Client: The target is a DUF177 domain-containing protein from the Cyanobacteriota/Melainabacteria group: MKIDLTKLVQKIGEEADIEETLDQARISSQEDGLQVTAPVKINLHLINTGNSVLVRGTVETELELECSRCLKAYNLPVAVKIDEAYGQAVPEKTGKEVELKEEDFVFPIEKDNRIDLSETIRQNLLLAIPIKTLCQEDCKGIKQKGE

My starting design is a 69-residue minibinder: NRQRRRLRLRRRRLLLIYIRVLFRRAYRKMRYTVRKFRKNGGSDRAIRYYIEKIIKRAFKKLREKLRQL

This is the structural model for those sequences.
């Protein structure tokens, strides 16, 4: 899902809202083991701060995960926050330390003034997967053979 | 037990995916911003400071993720 920022980048303070539902196949990734099992609901707000384009909001979907205690597949509803910055006009500094804010750590905007939100969503979903995936809070784990 | 070994390997795989994504994102930001700094006449000292902050942020996030273990 590429978003055209041409209008947004022309004026400082320009805003846009994106409220869309994407098919899960567009976000799933076999390479990264990301299996999305519900439509991806997107509610994003974009604002041109003059220095960058801030993209903030939420993504809601469902993932198929594997339980880390019993190895059973299960589905987990997820809601993740998006808080990303794109593009930068960085002035020259004299080498003095300056306190950097989150909006100073930016991704590129493509030469045609587009950004790929699908990759942003995919990466944020992957980062949100817990290391200890549990199919339920009281999962008993794998039954030992012969017990 | 072979199944318990598989569970540990699965947890490790999830962690490796997290690390790969986390540092891939950090690298993409670093490469883009370094190019913009140099194109705008930015000093090597400013570039090194920015790189250090990106790396520190990535390691901070990794440490917080590891607390889930």
């Amino acid at each position: 899902m590429k978003i055209d920022l041409t209008k947004l980048v022309q004026k400082i303070g320009e805003e846009a809202d994106i409220e869309e539902t994407l098919d899960q196949a567009r976000i799933s990734s076999q390479e990264d083991g990301l299996q999305v099992t519900a439509p991806v609901k997107i509610n994003l707000h974009l604002i041109n701060t003059g220095n960058s384009v801030l993209v903030r909001g939420t993504v809601e979907t469902e993932l198929e995960l594997e339980c880390s205690r019993c190895l059973k597949a299960y589905n987990l509803p997820v809601a993740v926050k998006i808080d990303e910055a794109y593009g930068q006009a960085v002035p020259e500094k004299t080498g003095k330390e300056v306190e950097l804010k989150e909006e100073d750590f930016v991704f590129p905007i493509e030469k045609d003034n587009r950004i790929d939100l699908s990759e942003t969503i995919r990466q944020n979903l992957l980062l949100a997967i817990p290391i200890k995936t549990l199919c339920q809070e009281d999962c008993k784990g794998i039954k030992q053979k012969g017990e | 037990n072979r199944q318990r070994r598989r569970l540990r390997l699965r947890r490790r795989r999830l962690l490796l995916i997290y690390i790969r994504v986390l540092f891939r994102r950090a690298y993409r930001k670093m490469r883009y911003t370094v190019r913009k700094f140099r194109k705008n006449g930015g000093s090597d000292r400013a570039i090194r400071y920015y790189i250090e902050k990106i790396i520190k942020r990535a390691f901070k996030k990794l440490r917080e993720k590891l607390r889930q273990l």

What is the site like?

Consultant: The binder's two helices cover hydrophobic target residues, including F105, F107, L127 and I131, while its arginines pair with target D32, E66, E84 and E102. Every structure and binding outcome here is a prediction, with no measurement behind it.

Client: Do R4→S, R28→T and R57→F push affinity up or down?

Consultant: Down, by prediction. Position 4 hardly participates, and T28 keeps target F107 and P108. F57 retains packing but gives up a salt bridge to target E102, though no mutation can be singled out.

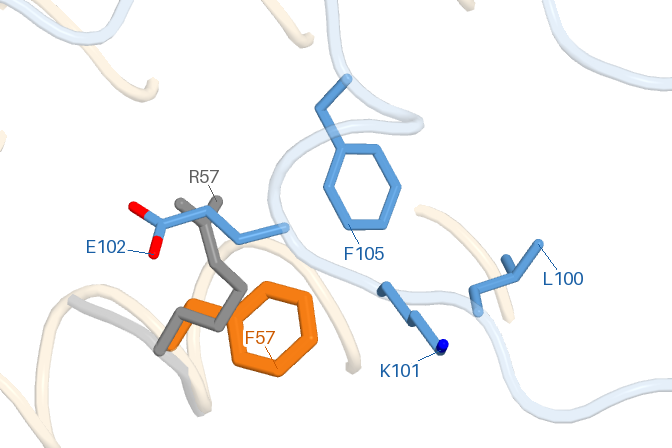
R57→F beside target E102 and F105, with the old side chain gray, the new orange and the target blue. The close-ups each come from a single predicted structure, whose polar contacts are dashed; the discussion ignores those that don't recur across predictions.

Client: How does L22→E with G41→E stack up against the incumbent, still our starting design?

Consultant: Far behind in predicted binding, with no reliable placement. L22 grazed target L127, and loop residue G41 had no stable partner. Added negative charge may suit this acidic site poorly.

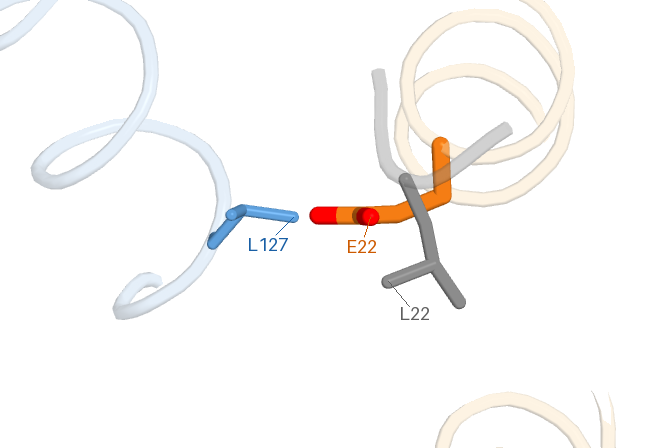
L22→E near target L127, overlaid on the incumbent's pose.

Client: Do Q3→I, R10→Y and K65→I improve complementarity?

Consultant: No, predicted binding worsens greatly. I3 keeps target I142, while Y10 trades the salt bridge with target E66 for hydrogen bonds. I65 cannot reproduce lysine's hydrogen bonds to the target backbone at L127 and I129, a plausible cost.

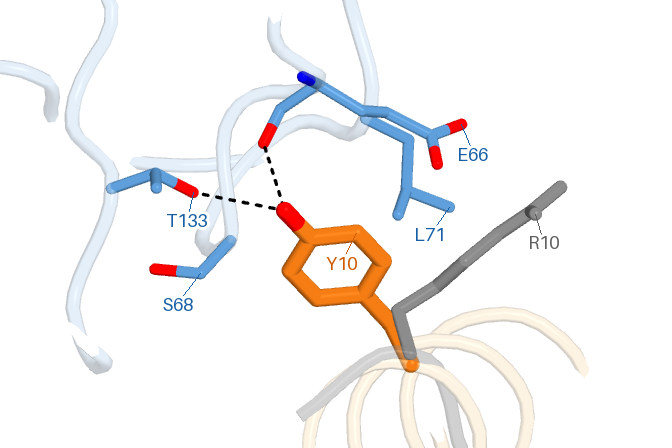
R10→Y beside target E66, S68 and T133.

Client: Which way do L7→Q, R45→K and R57→L move affinity?

Consultant: Sharply down, as modelled. L7 packed against target S68, R69, L71 and I142, R57 paired with target E102, and R45 was peripheral. No dependable complex emerges to explain the drop.

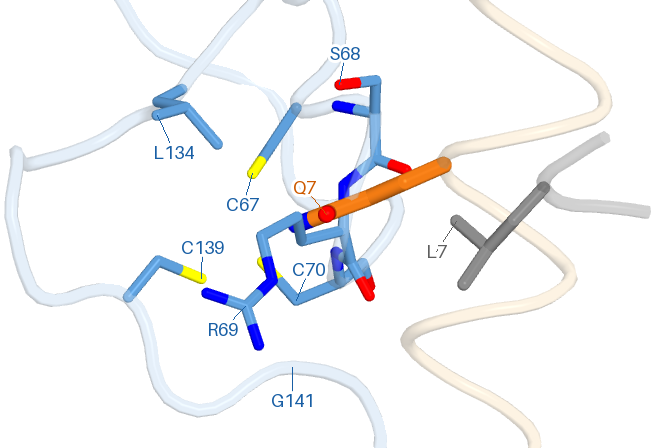
L7→Q near target S68 and R69, overlaid on the incumbent's pose.

Client: How does the variant with L7→Q, T33→I and K36→Y compare?

Consultant: Ahead in predicted binding, so it becomes the incumbent. Q7 hydrogen-bonds to the backbone of target R69. Further along helix 1, I33 gains target V90, and Y36 exchanges a backbone bond at target Q88 for packing on target A89 and V90. Covering this nonpolar loop segment may help, and binder F37 and S43 also gain target E92.

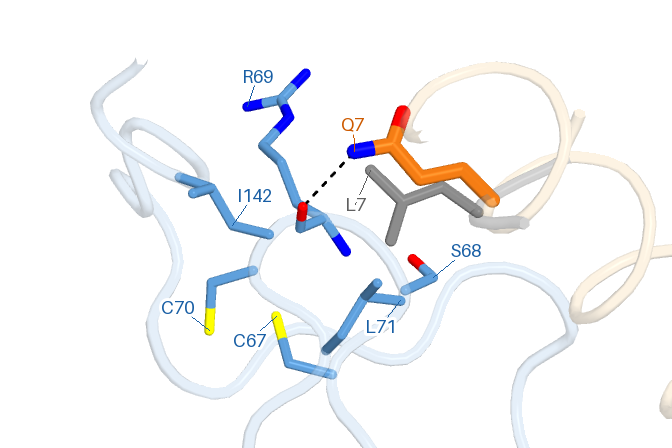
L7→Q beside target S68, R69 and L71.

Client: Do Y32→F, R45→P and Y49→R improve the fit?

Consultant: No, predicted binding is about unchanged, and the incumbent stays. F32 replaces a hydrogen bond to target G87 with broader packing, and P45 loses target T94. R49 packs less but keeps target V98 and L100, so gains and losses may cancel.

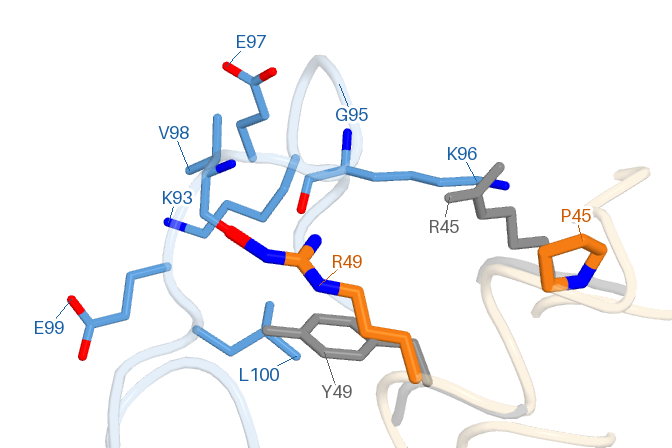
Y49→R and R45→P beside target K93, V98 and L100.

Client: Would L22→F, R25→Y and R45→Y raise or lower affinity?

Consultant: Lower it greatly, the predictions say. F22 rests on target L127, and Y45 keeps target T94. Y25, midway along helix 1, reduces the salt bridge with target E84 to a hydrogen bond, suggesting that charge matters there.

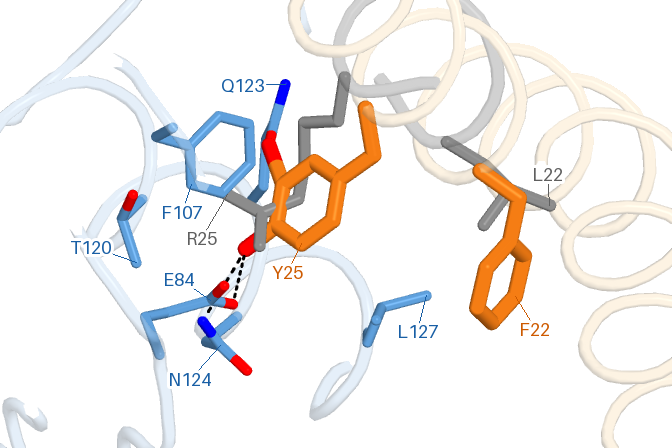
R25→Y and L22→F beside target E84, F107 and L127.

Client: Where does Y36→E with R57→F stand against the incumbent?

Consultant: Far behind on computed binding. F57 keeps target F105 but loses its position's salt bridge. E36 largely leaves target A89 and V90, probably because a carboxylate suits them poorly, and binder F37 and S43 release target E92.

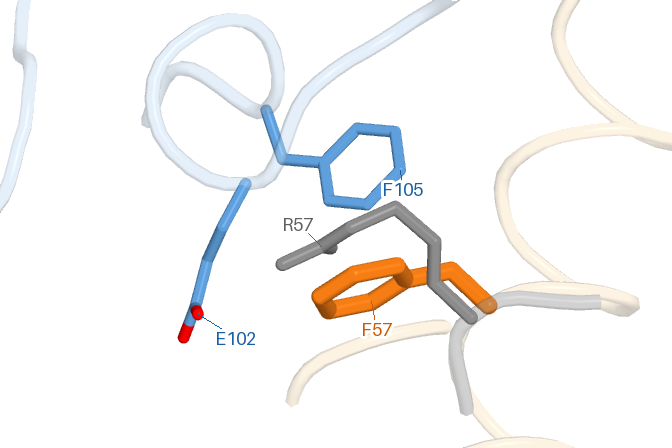
R57→F beside target E102 and F105.

Client: Do Q7→N and L15→N make a better interface?

Consultant: No, predicted binding is much worse, with no trustworthy pose. The shorter N7 might miss the backbone of target R69, and polar N15 is probably a poor substitute for leucine against target I131.

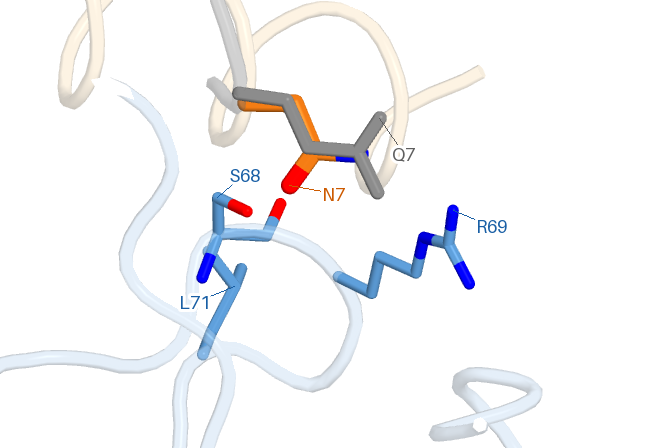
Q7→N near target S68, R69 and L71.

Client: Do I17→V, Y18→I and R28→T send affinity up or down?

Consultant: Neither direction, the predictions suggest, so none is kept. V17 remains marginal, and T28 holds target F107 and P108. I18 loosens contact with target L127, but binder L22 now packs there, perhaps compensating.

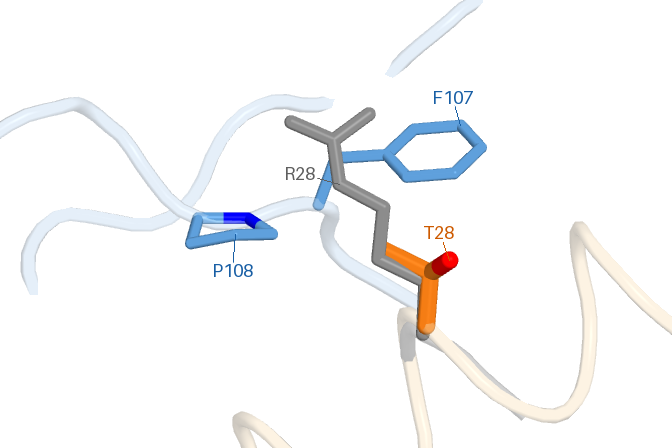
R28→T beside target F107 and P108.

Client: How do R10→K, R57→K and K65→V fare against the incumbent?

Consultant: Far behind in predicted binding, without a credible pose. Both lysines preserve the charges that paired with target E66 and E102. I suspect V65, whose side chain cannot hydrogen-bond to the target backbone, but this round does not isolate it.

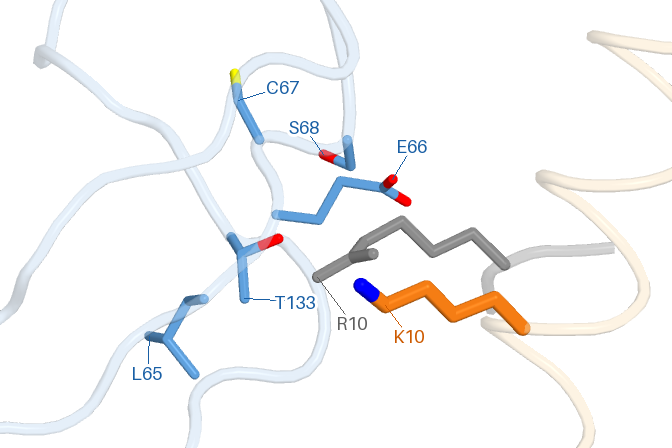
R10→K near target E66, S68 and T133.

Client: Is complementarity better with Y32→R, Y36→R and Y50→F?

Consultant: No, modelled binding worsens sharply. R32 and F50 lose backbone hydrogen bonds at target G87 and P91 respectively, and R36 loses target A89. Binder I33 and F37 also shed contacts, so the hold on that loop seems to loosen.

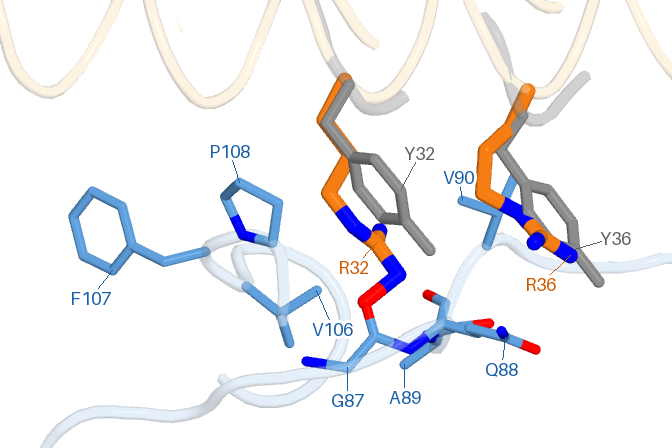
Y32→R and Y36→R beside target G87, V90 and V106.

Client: What is your view on affinity with R20→Y, V21→M and R28→V?

Consultant: Little change is expected, and the incumbent stays. Y20 drops the salt bridge to target D32, which may be dispensable. M21 keeps target Q123 and L127, and V28 still meets target F107 and P108.

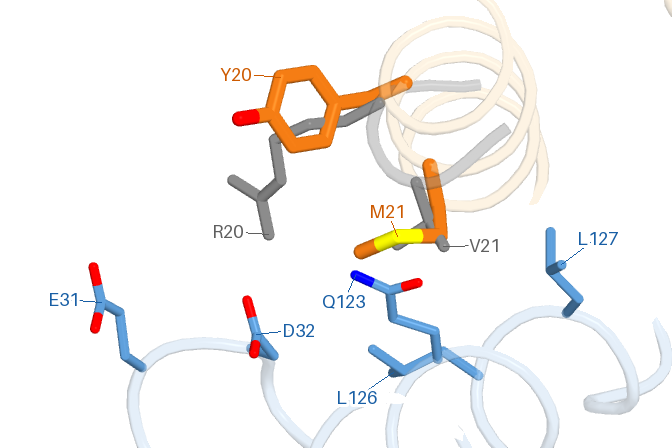
V21→M and R20→Y beside target D32, Q123 and L127.

Client: How does R10→V with R57→F stack up?

Consultant: Ahead in predicted binding, and both carry forward. V10 packs on target E66 and S68, and F57 on target F105, which binder Y50 now joins. Two salt bridges go, while binder R24 gains one with target D32. The aromatic cluster may help, though F57 also appeared in two losing variants.

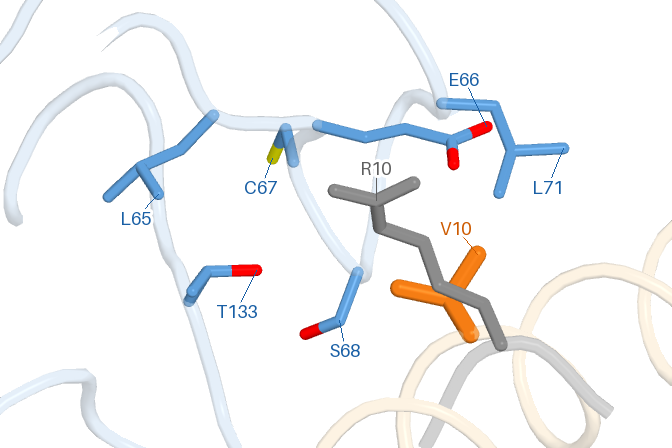
R10→V beside target E66 and S68.

Client: Do L15→V, R25→L and K65→G improve the match?

Consultant: No, computed binding is far worse, and the pose is uncertain. They shorten a side chain facing target I131 and remove the groups that bonded to target E84 and the backbone of target L127 and I129. Glycine may also destabilize helix 2.

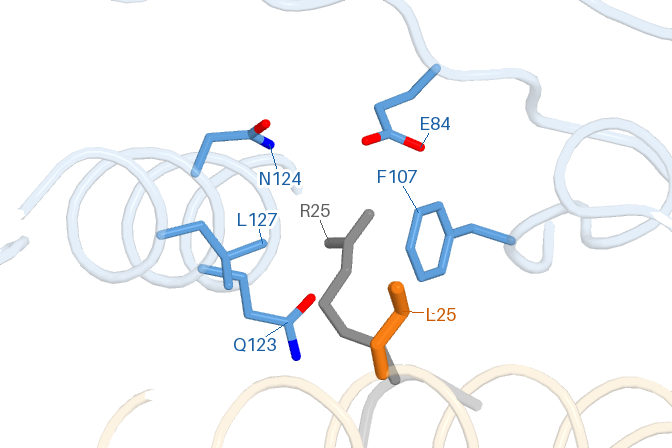
R25→L near target E84, Q123 and L127.

Client: Does affinity rise or fall with L22→I and F37→L?

Consultant: It is predicted to fall. I22 packs on target L127, but L37 only brushes target V90, where phenylalanine spanned target V90 through E92. Leucine probably lacks the ring's reach.

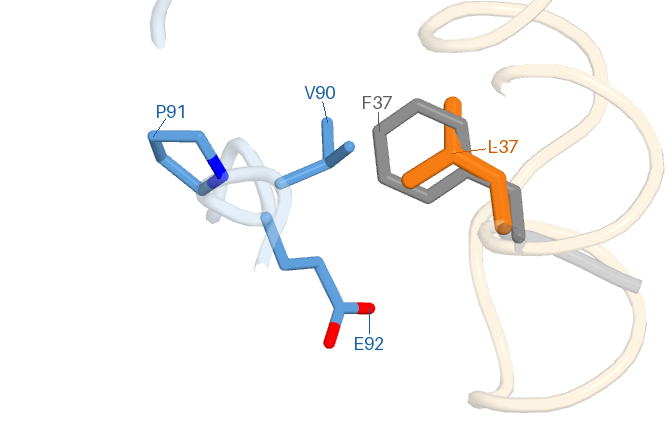
F37→L beside target V90, P91 and E92.

Client: Where do Y18→I, Y36→E and R48→M place against the incumbent?

Consultant: Far behind on expected binding. I18 keeps target L127, and position 48 remains outside the interface. E36 scarcely reaches target A89 and V90, and binder Y50 loses its bond to target P91, again implicating that loop.

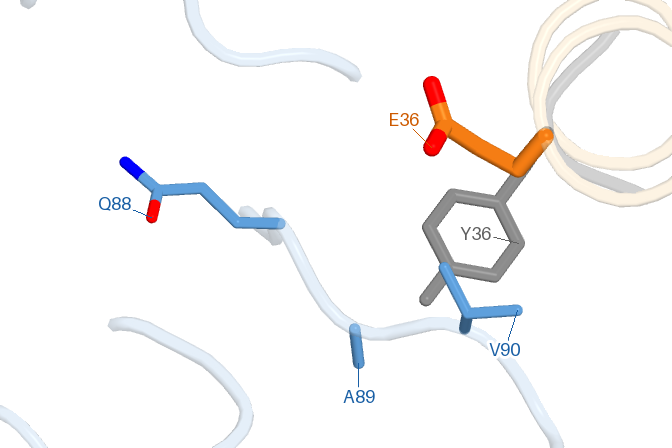
Y36→E beside target Q88, A89 and V90.

Client: Do L14→I, Y36→E and I55→M improve complementarity?

Consultant: No, predicted binding worsens. I14 keeps target I131 and swaps target T133 for I129, while M55 has no lasting contact. E36 retains target V90 but loses target A89, and contacts with target E92 thin out, which may explain the decline.

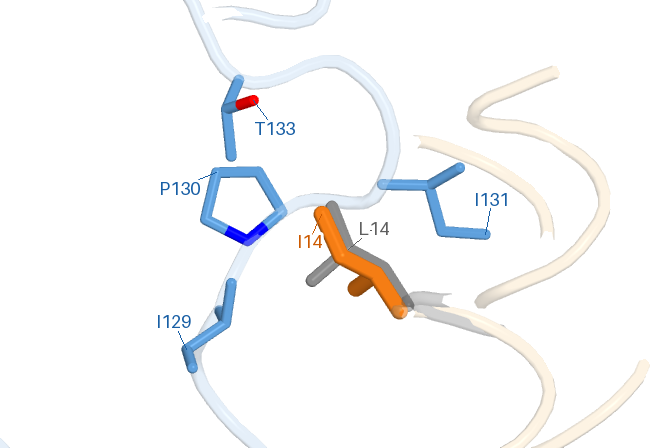
L14→I beside target I129, I131 and T133.

Client: Which design comes out best?

Consultant: The one carrying L7→Q, R10→V, T33→I, K36→Y and R57→F, predicted to bind far better than the start: NRQRRRQRLVRRRLLLIYIRVLFRRAYRKMRYIVRYFRKNGGSDRAIRYYIEKIIKFAFKKLREKLRQL

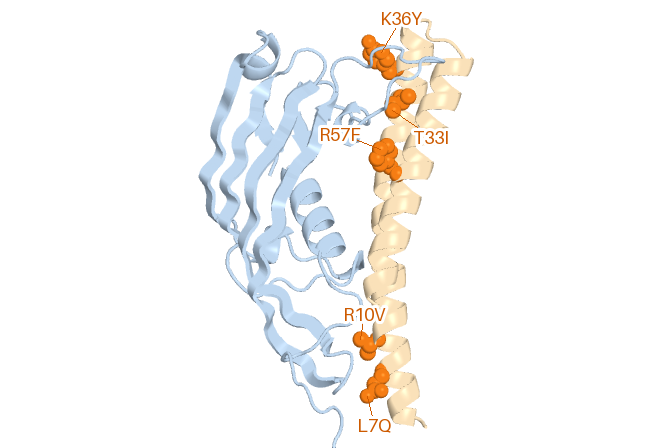
The final complex, with the target pale blue, the binder pale orange and the mutated side chains as orange spheres.

Client: What does this target want from a binder?

Consultant: The predictions favor hydrophobic and aromatic side chains at binder 33, 36, 37 and 50, covering the loop around target V90. They also favor R25 against target E84, K65 bonding to the target backbone, and leucines against target I131. Q7, V10 and F57 belong to winning combinations, although no mutation appears alone. Positions 20 and 28 look tolerant.

The predictions argue against glutamate at 36, shrinking F37, or replacing R25 or K65 with uncharged residues. Judge each salt bridge separately, since those at binder 10 and 57 appear replaceable by packing.